The target was a YlbF family regulator from Verrucomicrobiae, possibly just one domain of it. The site was a helical surface mixing hydrophobic and charged side chains, and the binder was a nanobody.

Target sequence: METLSPNSAILEKTRELCTLILQSGEYQENVAKIEAFFADDGAQADYRAFAKLGEDLHHKQQAGEITEDDITGYETKLNEIKSNEVTSNFMNAEEALNSMASQISKQVGKTLELGRLPTPEDLESGGCCGGGSCGGDSC

Starting nanobody: QVQLQESGGGLVQPGGSLRLSCAASGTNIIFTPLGWYRQAPGKERELVASIDRKGRTNYAESVEGRFTISRDNVKNTLYLQMNSLKPEDTAMYYCRDDFLESWGQGTQVTVSS

A model of the two together, with the target as the first chain:
């Protein structure tokens, strides 16, 4: 298994990209929101309870036992979680940082696939369906 | 609904290597404390390696220098690279989300003498 040389120009530029990420306000602000969540025991407990509720619903769905009361209870808890600023900030911060990582990965992946720099349309189209937009099918 | 699925276990000779994978769904692992645990027959489940929210790693003394924990945020997957395997490493290996306290189903590692 061959990897890029540690001194390659590609890895040098990659390290420069990572430096820019660390210096960005988006990274710093979103990490602060994540830290605030992990400093808040109440928010953590509520989020854990919501996650367990989702797991229980998944098991009921697989067993064919899910009810309208189950769905209503889940939606009520979800609304409660979203109304808590610390928890809402945490969820949005995780999504933002994950989206940043995914956008960078997609740029690299599309470049390798296409053999050229992708256009904004190439990045939006999902890439595996070819030219034009695709109807949401996964490749 | 958090799901963790381990893979990569198997039978290996002493001194060999394995790489375990733990694919996560229903959770974003980038800032989650995660761990690999193992349980040999008749023994309690023990921590093997962990990685905290800030990427700091910790290892059981018995595996330090031989095992490496890492995660791939794009694939949402936790890894355990196991080198220089010994018969005493034989166990069922589990990944765990240490914040949500969710366990995977486990993957068997057997090191034959």
């Amino acid at each position: 298994m061959e990897t890029l040389s540690p001194n390659s120009a590609i890895l040098e530029k990659t390290r420069e990209l990572c430096t820019l990420i660390l210096q960005s306000g988006e990274y710093q602000e979103n990490v602060a929101k994540i830290e605030a969540f992990f400093a808040d025991d109440g928010a953590q407990a509520d989020y854990r309870a919501f996650a367990k509720l989702g797991e229980d619903l998944h098991h009921k769905q697989q067993a064919g036992e899910i009810t309208e009361d189950d769905i209503t209870g889940y939606e009520t808890k979800l609304n409660e979680i979203k109304s808590n600023e610390v928890t809402s900030n945490f969820m949005n911060a995780e999504e933002a940082l994950n989206s940043m990582a995914s956008q960078i990965s997609k740029q690299v992946g599309k470049t390798l696939e296409l053999g050229r720099l992708p256009t904004p349309e190439d990045l939006e189209s999902g890439g595996c369906c070819g030219g034009g937009s695709c109807g949401g099918d996964s490749c | 609904q958090v799901q963790l699925q381990e893979s990569g276990g198997g039978l290996v000779q002493p001194g060999g290597s394995l790489r375990l994978s733990c694919a996560a769904s229903g959770t974003n692992i980038i800032f989650t404390p995660l761990g690999w645990y193992r349980q040999a027959p008749g023994k309690e489940r023990e921590l093997v390696a962990s990685i905290d929210r800030k990427g700091r790693t910790n290892y059981a003394e018995s595996v330090e220098g031989r095992f490496t924990i890492s995660r791939d945020n794009v694939k949402n997957t936790l890894y355990l690279q196991m080198n220089s395997l010994k018969p005493e490493d034989t166990a069922m290996y589990y990944c765990r989300d240490d914040f949500l306290e969710s366990w995977g189903q486990g993957t068997q590692v057997t090191v034959s003498s």

All structures and binding changes here were computed, and none was checked by experiment. Numbering runs sequentially along each chain, with no antibody scheme. Every swap was in the nanobody, made on the current lead, initially the starting design.

## Candidate 1

N28D+F31E+K54R+F99E touched every CDR loop. In CDR1, N28 had rested against target N98, and F31 against I34 and L97. CDR2's K54 had formed a salt bridge with target E35. CDR3's F99 had lain against target F37, F38, Q44, Y47 and R48, with a backbone hydrogen bond to R48.

Computed binding went down sharply, and no reliable pose emerged. Putting carboxylates on largely hydrophobic patches probably cost too much desolvation.

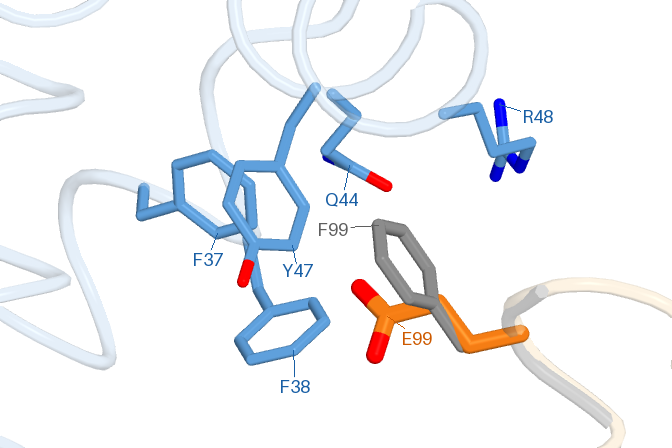
F99E overlaid on the earlier pose near target F37, F38 and Y47, with the old side chain gray, the new one orange and target residues blue. Dashes in these pictures mark polar contacts in a single prediction; some don't hold up in repeat predictions, and the text doesn't count them.

## Candidate 2

N28S+F31M+F99T+L100E replaced the same asparagine and phenylalanines, plus CDR3's L100, which had touched target R48 and A51.

This set was predicted to be very harmful and left the placement uncertain. Glutamate could in principle pair with target R48, but that presumably could not offset losing so much nonpolar surface.

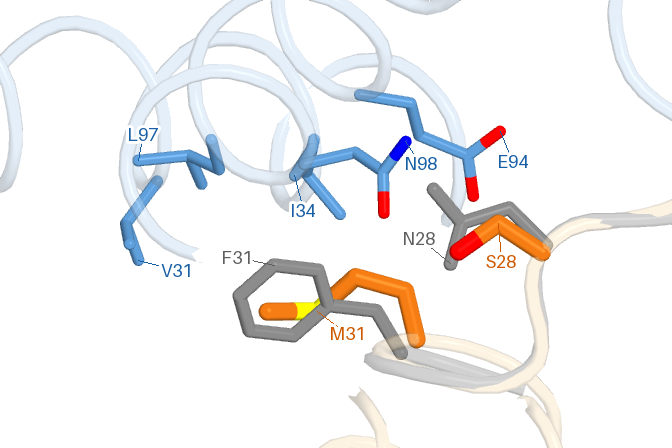
F31M and N28S overlaid on the earlier pose near target I34, L97 and N98.

## Candidate 3

N28G+F99S shrank the side chains facing target N98 and the aromatic cluster of F37, F38 and Y47.

It badly underperformed in silico, with no dependable pose. Serine would leave that cluster uncovered, a likely cause, though the glycine may have contributed.

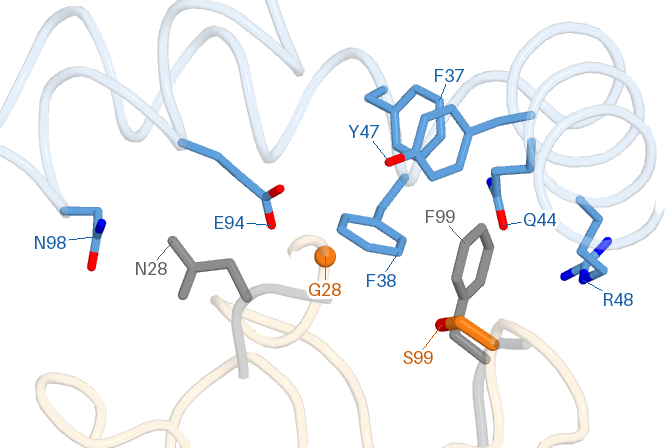
F99S and N28G overlaid on the earlier pose near target F37, F38, Y47 and N98.

## Candidate 4

N28D+R53T altered the contact with target N98 and CDR2's R53, which had paired with target E35 and leaned on F38.

The candidate was predicted to bind far more weakly and could not be placed reliably. Threonine may have been too short to cover target F38, and aspartate may have been repelled by target E94.

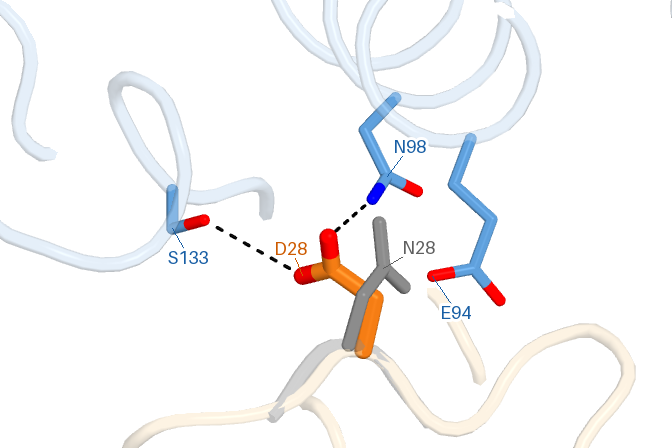
N28D with target E94 and N98.

## Candidate 5

R53F+K54R changed both CDR2 residues that had formed salt bridges with target E35.

Computed binding went up. F53 lay against target I34, E35 and F38, while R54 kept a bridge to E35 and reached V31. The nanobody's P33 gained contact with target F38, although F99 lost its packing against R48. The pair plausibly divided the work, with a ring covering the hydrophobic surface and arginine handling the charge. This became the current lead.

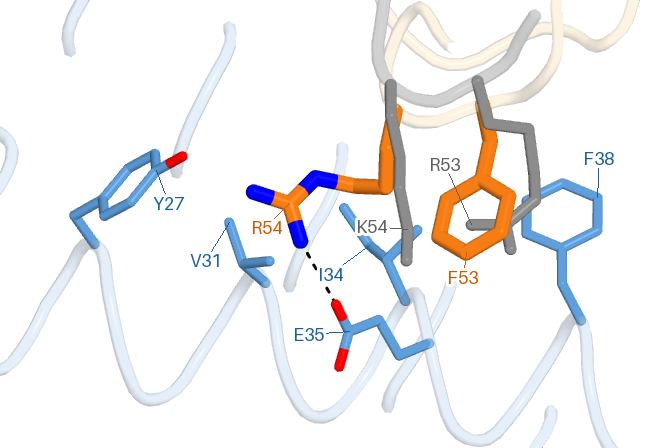
R53F and K54R with target V31, I34, E35 and F38.

## Candidate 6

N28Q+L100G swapped two lightly engaged residues: N28 had grazed target E94 and N98, and L100 had brushed Y47, R48 and A51.

The pair was predicted to be strongly harmful, and no convincing pose remained. Such faint contacts did not explain the drop, but glycine may have loosened CDR3 beside F99.

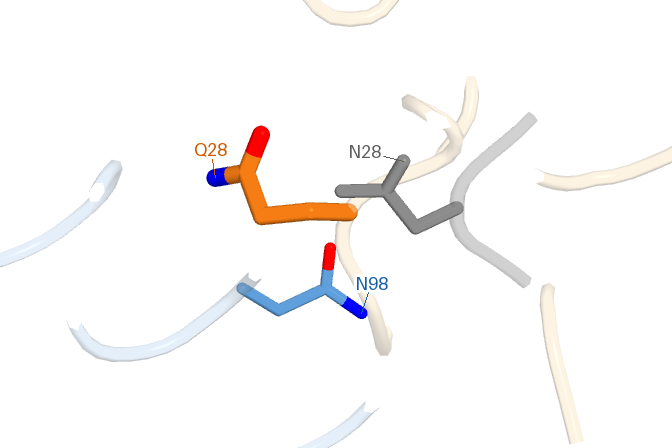
N28Q with target N98.

## Candidate 7

N28Q+F99Y again lengthened the residue grazing target E94 and N98, and added a hydroxyl to the ring lying against F37, F38, Q44 and Y47.

It underperformed the current lead in silico. Q28 settled against target N98, and Y99 kept the aromatic contacts but lost Q44. Elsewhere, L100 gained target Y47 and R54 lost V31. The hydroxyl may have fitted poorly. Since Q28 allowed a pose here, L100G looked the likelier problem in candidate 6.

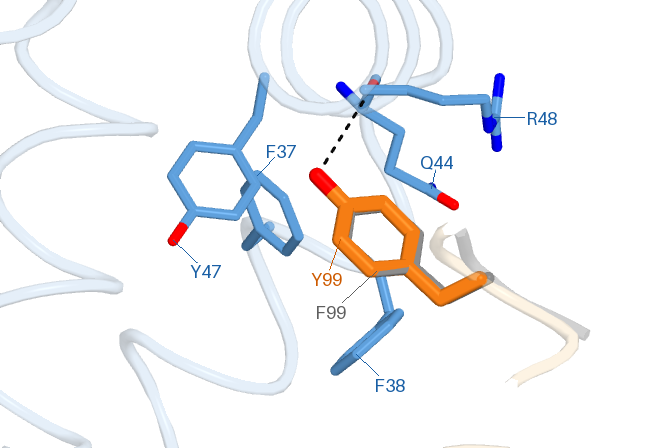
F99Y with target F37, F38, Q44 and Y47.

## Candidate 8

N28Y+I30M changed two CDR1 residues that had only skimmed target N98, with N28 also near E94.

This version was predicted to bind more tightly. Y28 lay along target E94, E95 and N98 and hydrogen-bonded to E95, while M30 rested on N98. F99 regained its packing against target R48, whereas E101 lost its own and R54 lost V31. Longer side chains probably closed a gap along this helix. Both swaps entered the current lead.

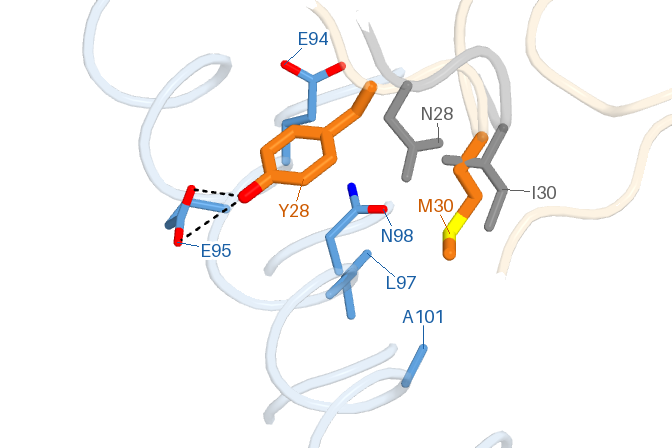
N28Y and I30M with target E94, E95 and N98.

## Candidate 9

F31Y+F99D replaced the ring on target I34 and L97 and the ring in the F37, F38 and Y47 cluster.

Computed binding fell steeply, without a trustworthy pose. Aspartate was the stronger suspect, being short and charged where the target offered aromatic rings.

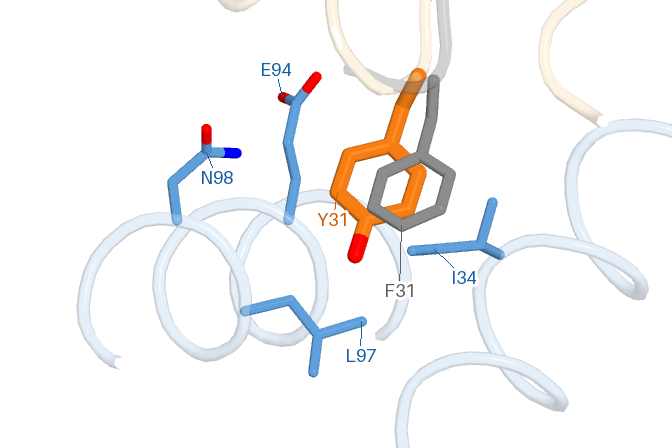
F31Y overlaid on the earlier pose near target I34 and L97.

## Candidate 10

M30L+F31M changed neighbors in CDR1 that had touched target N98 and the I34/L97 patch, respectively.

The result was predicted to bind much more weakly. The pose shifted, L30 hardly reached target N98, and M31 touched V31 and I34 but not L97. F99 lost packing against target R48, and new contacts, including a salt bridge from E101 to R48, did not compensate. Hydrophobicity alone seemed insufficient, perhaps because a rigid ring spanned the patch better.

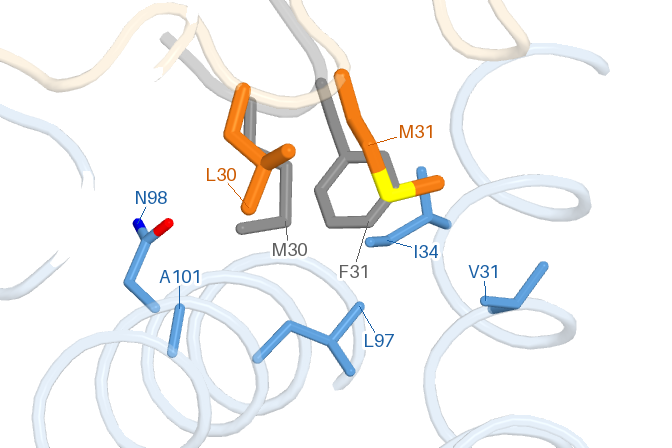
F31M and M30L with target V31, I34, L97 and N98.

## Candidate 11

Y28L+L100G replaced the tyrosine along target E94, E95 and N98 and the leucine touching Y47.

It underperformed heavily in silico and had no reliable placement. Leucine could not preserve the hydrogen bond to target E95, and glycine at 100 again accompanied a lost pose, so either could have mattered.

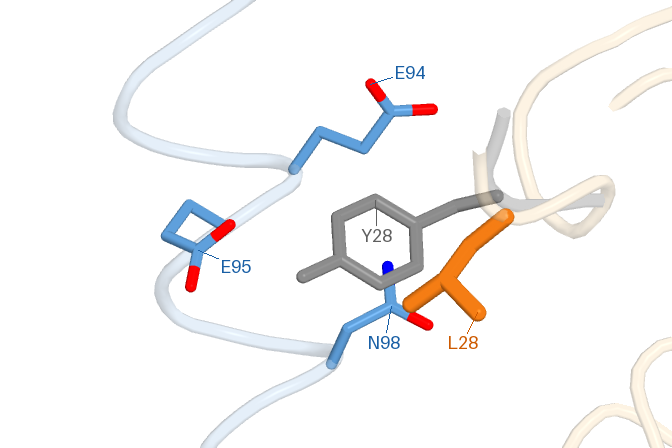
Y28L overlaid on the earlier pose near target E94, E95 and N98.

## Candidate 12

P33M+F53M changed CDR1's proline on target F38 and CDR2's ring on I34, E35 and F38.

These swaps were predicted to be very harmful, leaving the pose unresolved. Two flexible chains may have cradled target F38 less well than two rigid rings.

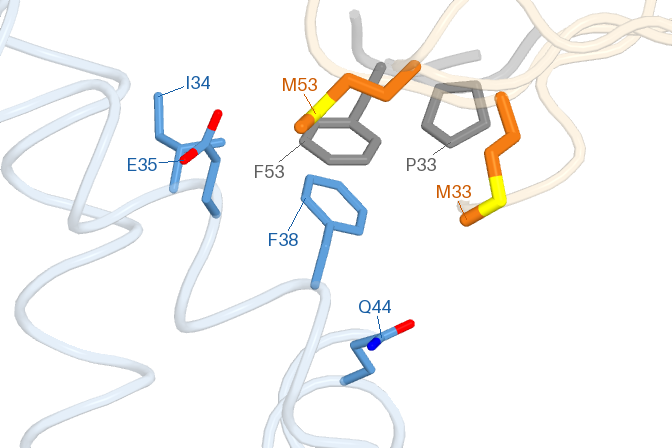
F53M and P33M with target I34, E35 and F38.

## Candidate 13

F31A+F53Y altered both rings touching target I34, of which F31 had also covered L97, and F53 had covered E35 and F38.

Computed binding dropped a long way, and the pose moved. Y53 kept its predecessor's packing partners, but A31 reached only target I34. M30 picked up target L97, while R54 lost a hydrogen bond to Y27. The missing bulk at 31 was the likelier cause.

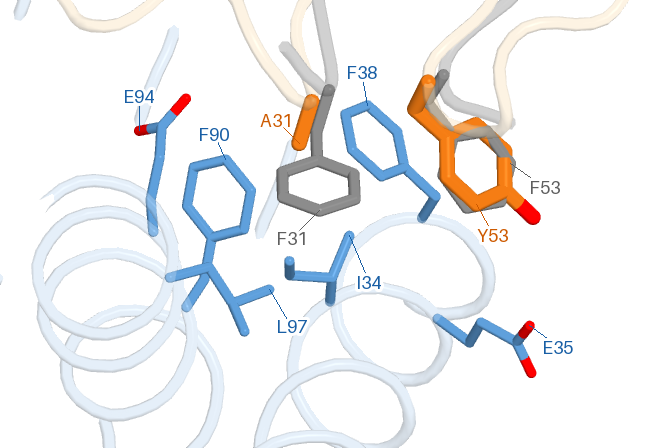
F53Y and F31A with target I34, E35, F38 and L97.

## Candidate 14

F53M+F99E replaced the rings on either side of target F38, one extending toward I34 and the other toward Y47.

The candidate was predicted to bind far more weakly, with no credible pose. A charge in the aromatic cluster was again a plausible reason, possibly compounded by the methionine.

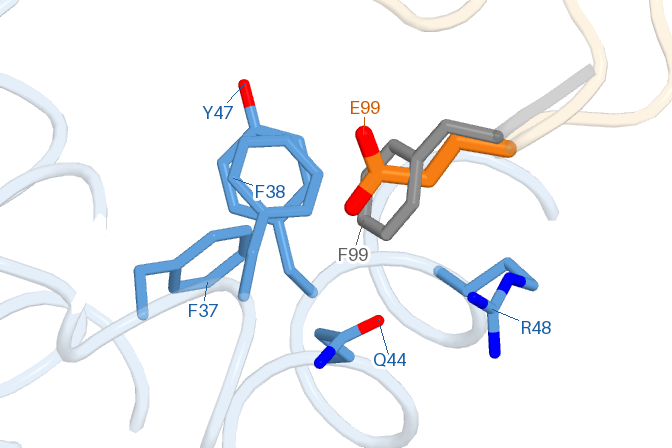
F99E overlaid on the earlier pose near target F37, F38 and Y47.

## Candidate 15

F31Y+F99Y added hydroxyls to the rings on target I34 and L97 and in the F37, F38 and Y47 cluster.

It underperformed in silico. In a shifted pose, Y31 kept its partners and L100 gained target A51. Y99 hydrogen-bonded to the backbone of target Q44 but lost F38, possibly a poor trade. The surviving pose also pointed toward F99D as the larger problem in candidate 9.

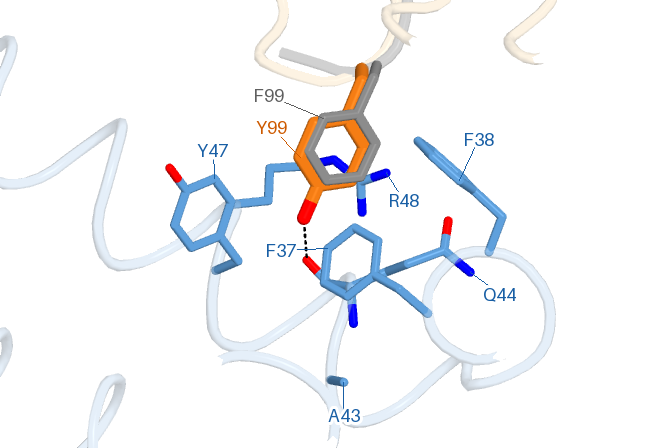
F99Y with target F37, F38, Q44 and Y47.

## Candidate 16

M30S+P33Y shortened the residue on target N98 and enlarged the one on F38.

Computed binding went down severely, and the placement became uncertain. Serine probably fell short of target N98, while tyrosine may have crowded F38 or reshaped CDR1.

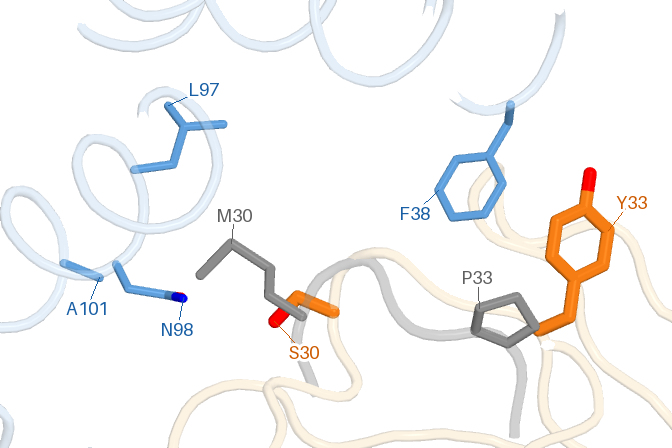
M30S and P33Y with target F38 and N98.

## Candidate 17

Y28R+F53W+N58K+F99L spanned all three loops. Y28 had contacted target E94, E95 and N98, F53 had covered I34, E35 and F38, and F99 had filled the aromatic cluster. The nanobody's N58, in CDR2, had no stable contact.

This combination outperformed the current lead in silico and replaced it. W53 extended its coverage to target V31. L99 kept target F37, F38, Q44, Y47 and the backbone bond to R48, whose packing passed to E101 along with a salt bridge. R28 touched only target N98, K58 made no lasting contact, and R54 lost its bridge to E35. The broader ring and the E101 pairing may have outweighed the losses, but no swap was tested alone.

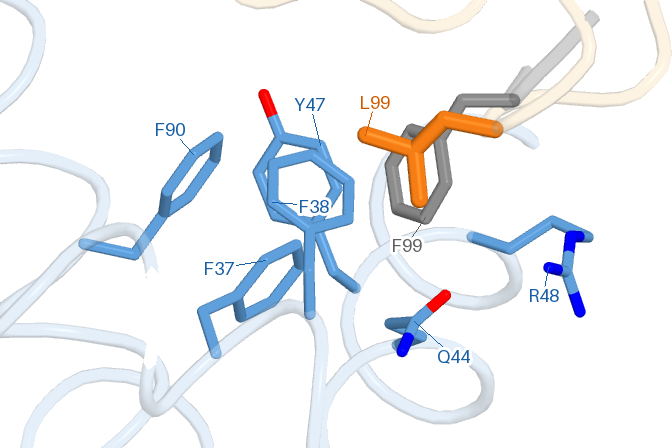
F99L with target F37, F38, Q44, Y47 and R48.

## Candidate 18

R28G+F31H+L99V+L100F changed the CDR1 residues on target N98, I34 and L97, and the CDR3 leucines covering F37, F38, Q44, Y47 and A51.

The set was predicted to be highly harmful and gave no reliable pose. Histidine may have been too polar for its patch and valine too short, though the effects could not be separated.

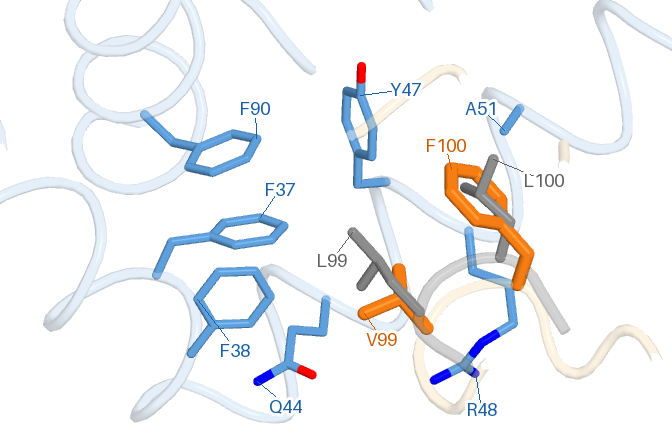
L99V and L100F with target F37, F38, Y47 and A51.

## What this target wants

Candidate 17 was the best overall, carrying N28R+I30M+R53W+K54R+N58K+F99L relative to the start. It was predicted to bind far more tightly than the starting design, with a confidently modelled interface.

Final nanobody: QVQLQESGGGLVQPGGSLRLSCAASGTRIMFTPLGWYRQAPGKERELVASIDWRGRTKYAESVEGRFTISRDNVKNTLYLQMNSLKPEDTAMYYCRDDLLESWGQGTQVTVSS

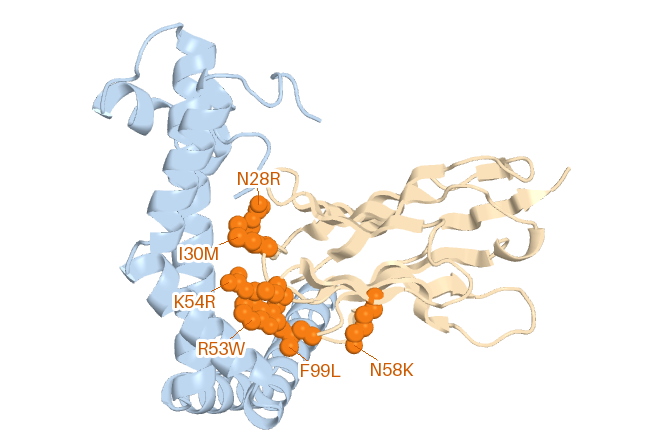
The final complex, with the target pale blue, the nanobody pale orange and side chains that differ from the start as orange spheres.

The predictions favored three hydrophobic anchors on the nanobody: phenylalanine at 31 across target I34 and L97, phenylalanine or tryptophan at 53 over I34 and F38, and leucine or phenylalanine at 99 against F37, F38 and Y47. They also favored keeping P33 on target F38 and L100 beside Y47.

Around that core, the better models had tyrosine or arginine at 28 and methionine at 30, reaching target N98. Polar contacts completed the final interface: R54 with target Y27, E101 with R48, and framework Q1 with H58. Individual salt bridges seemed more negotiable than the packing.

The predictions disfavored acidic, small or tyrosine side chains at 99, every replacement tried at 31, threonine or methionine at 53, and glycine at 100. Because swaps always came in groups, these preferences were inferred from combinations.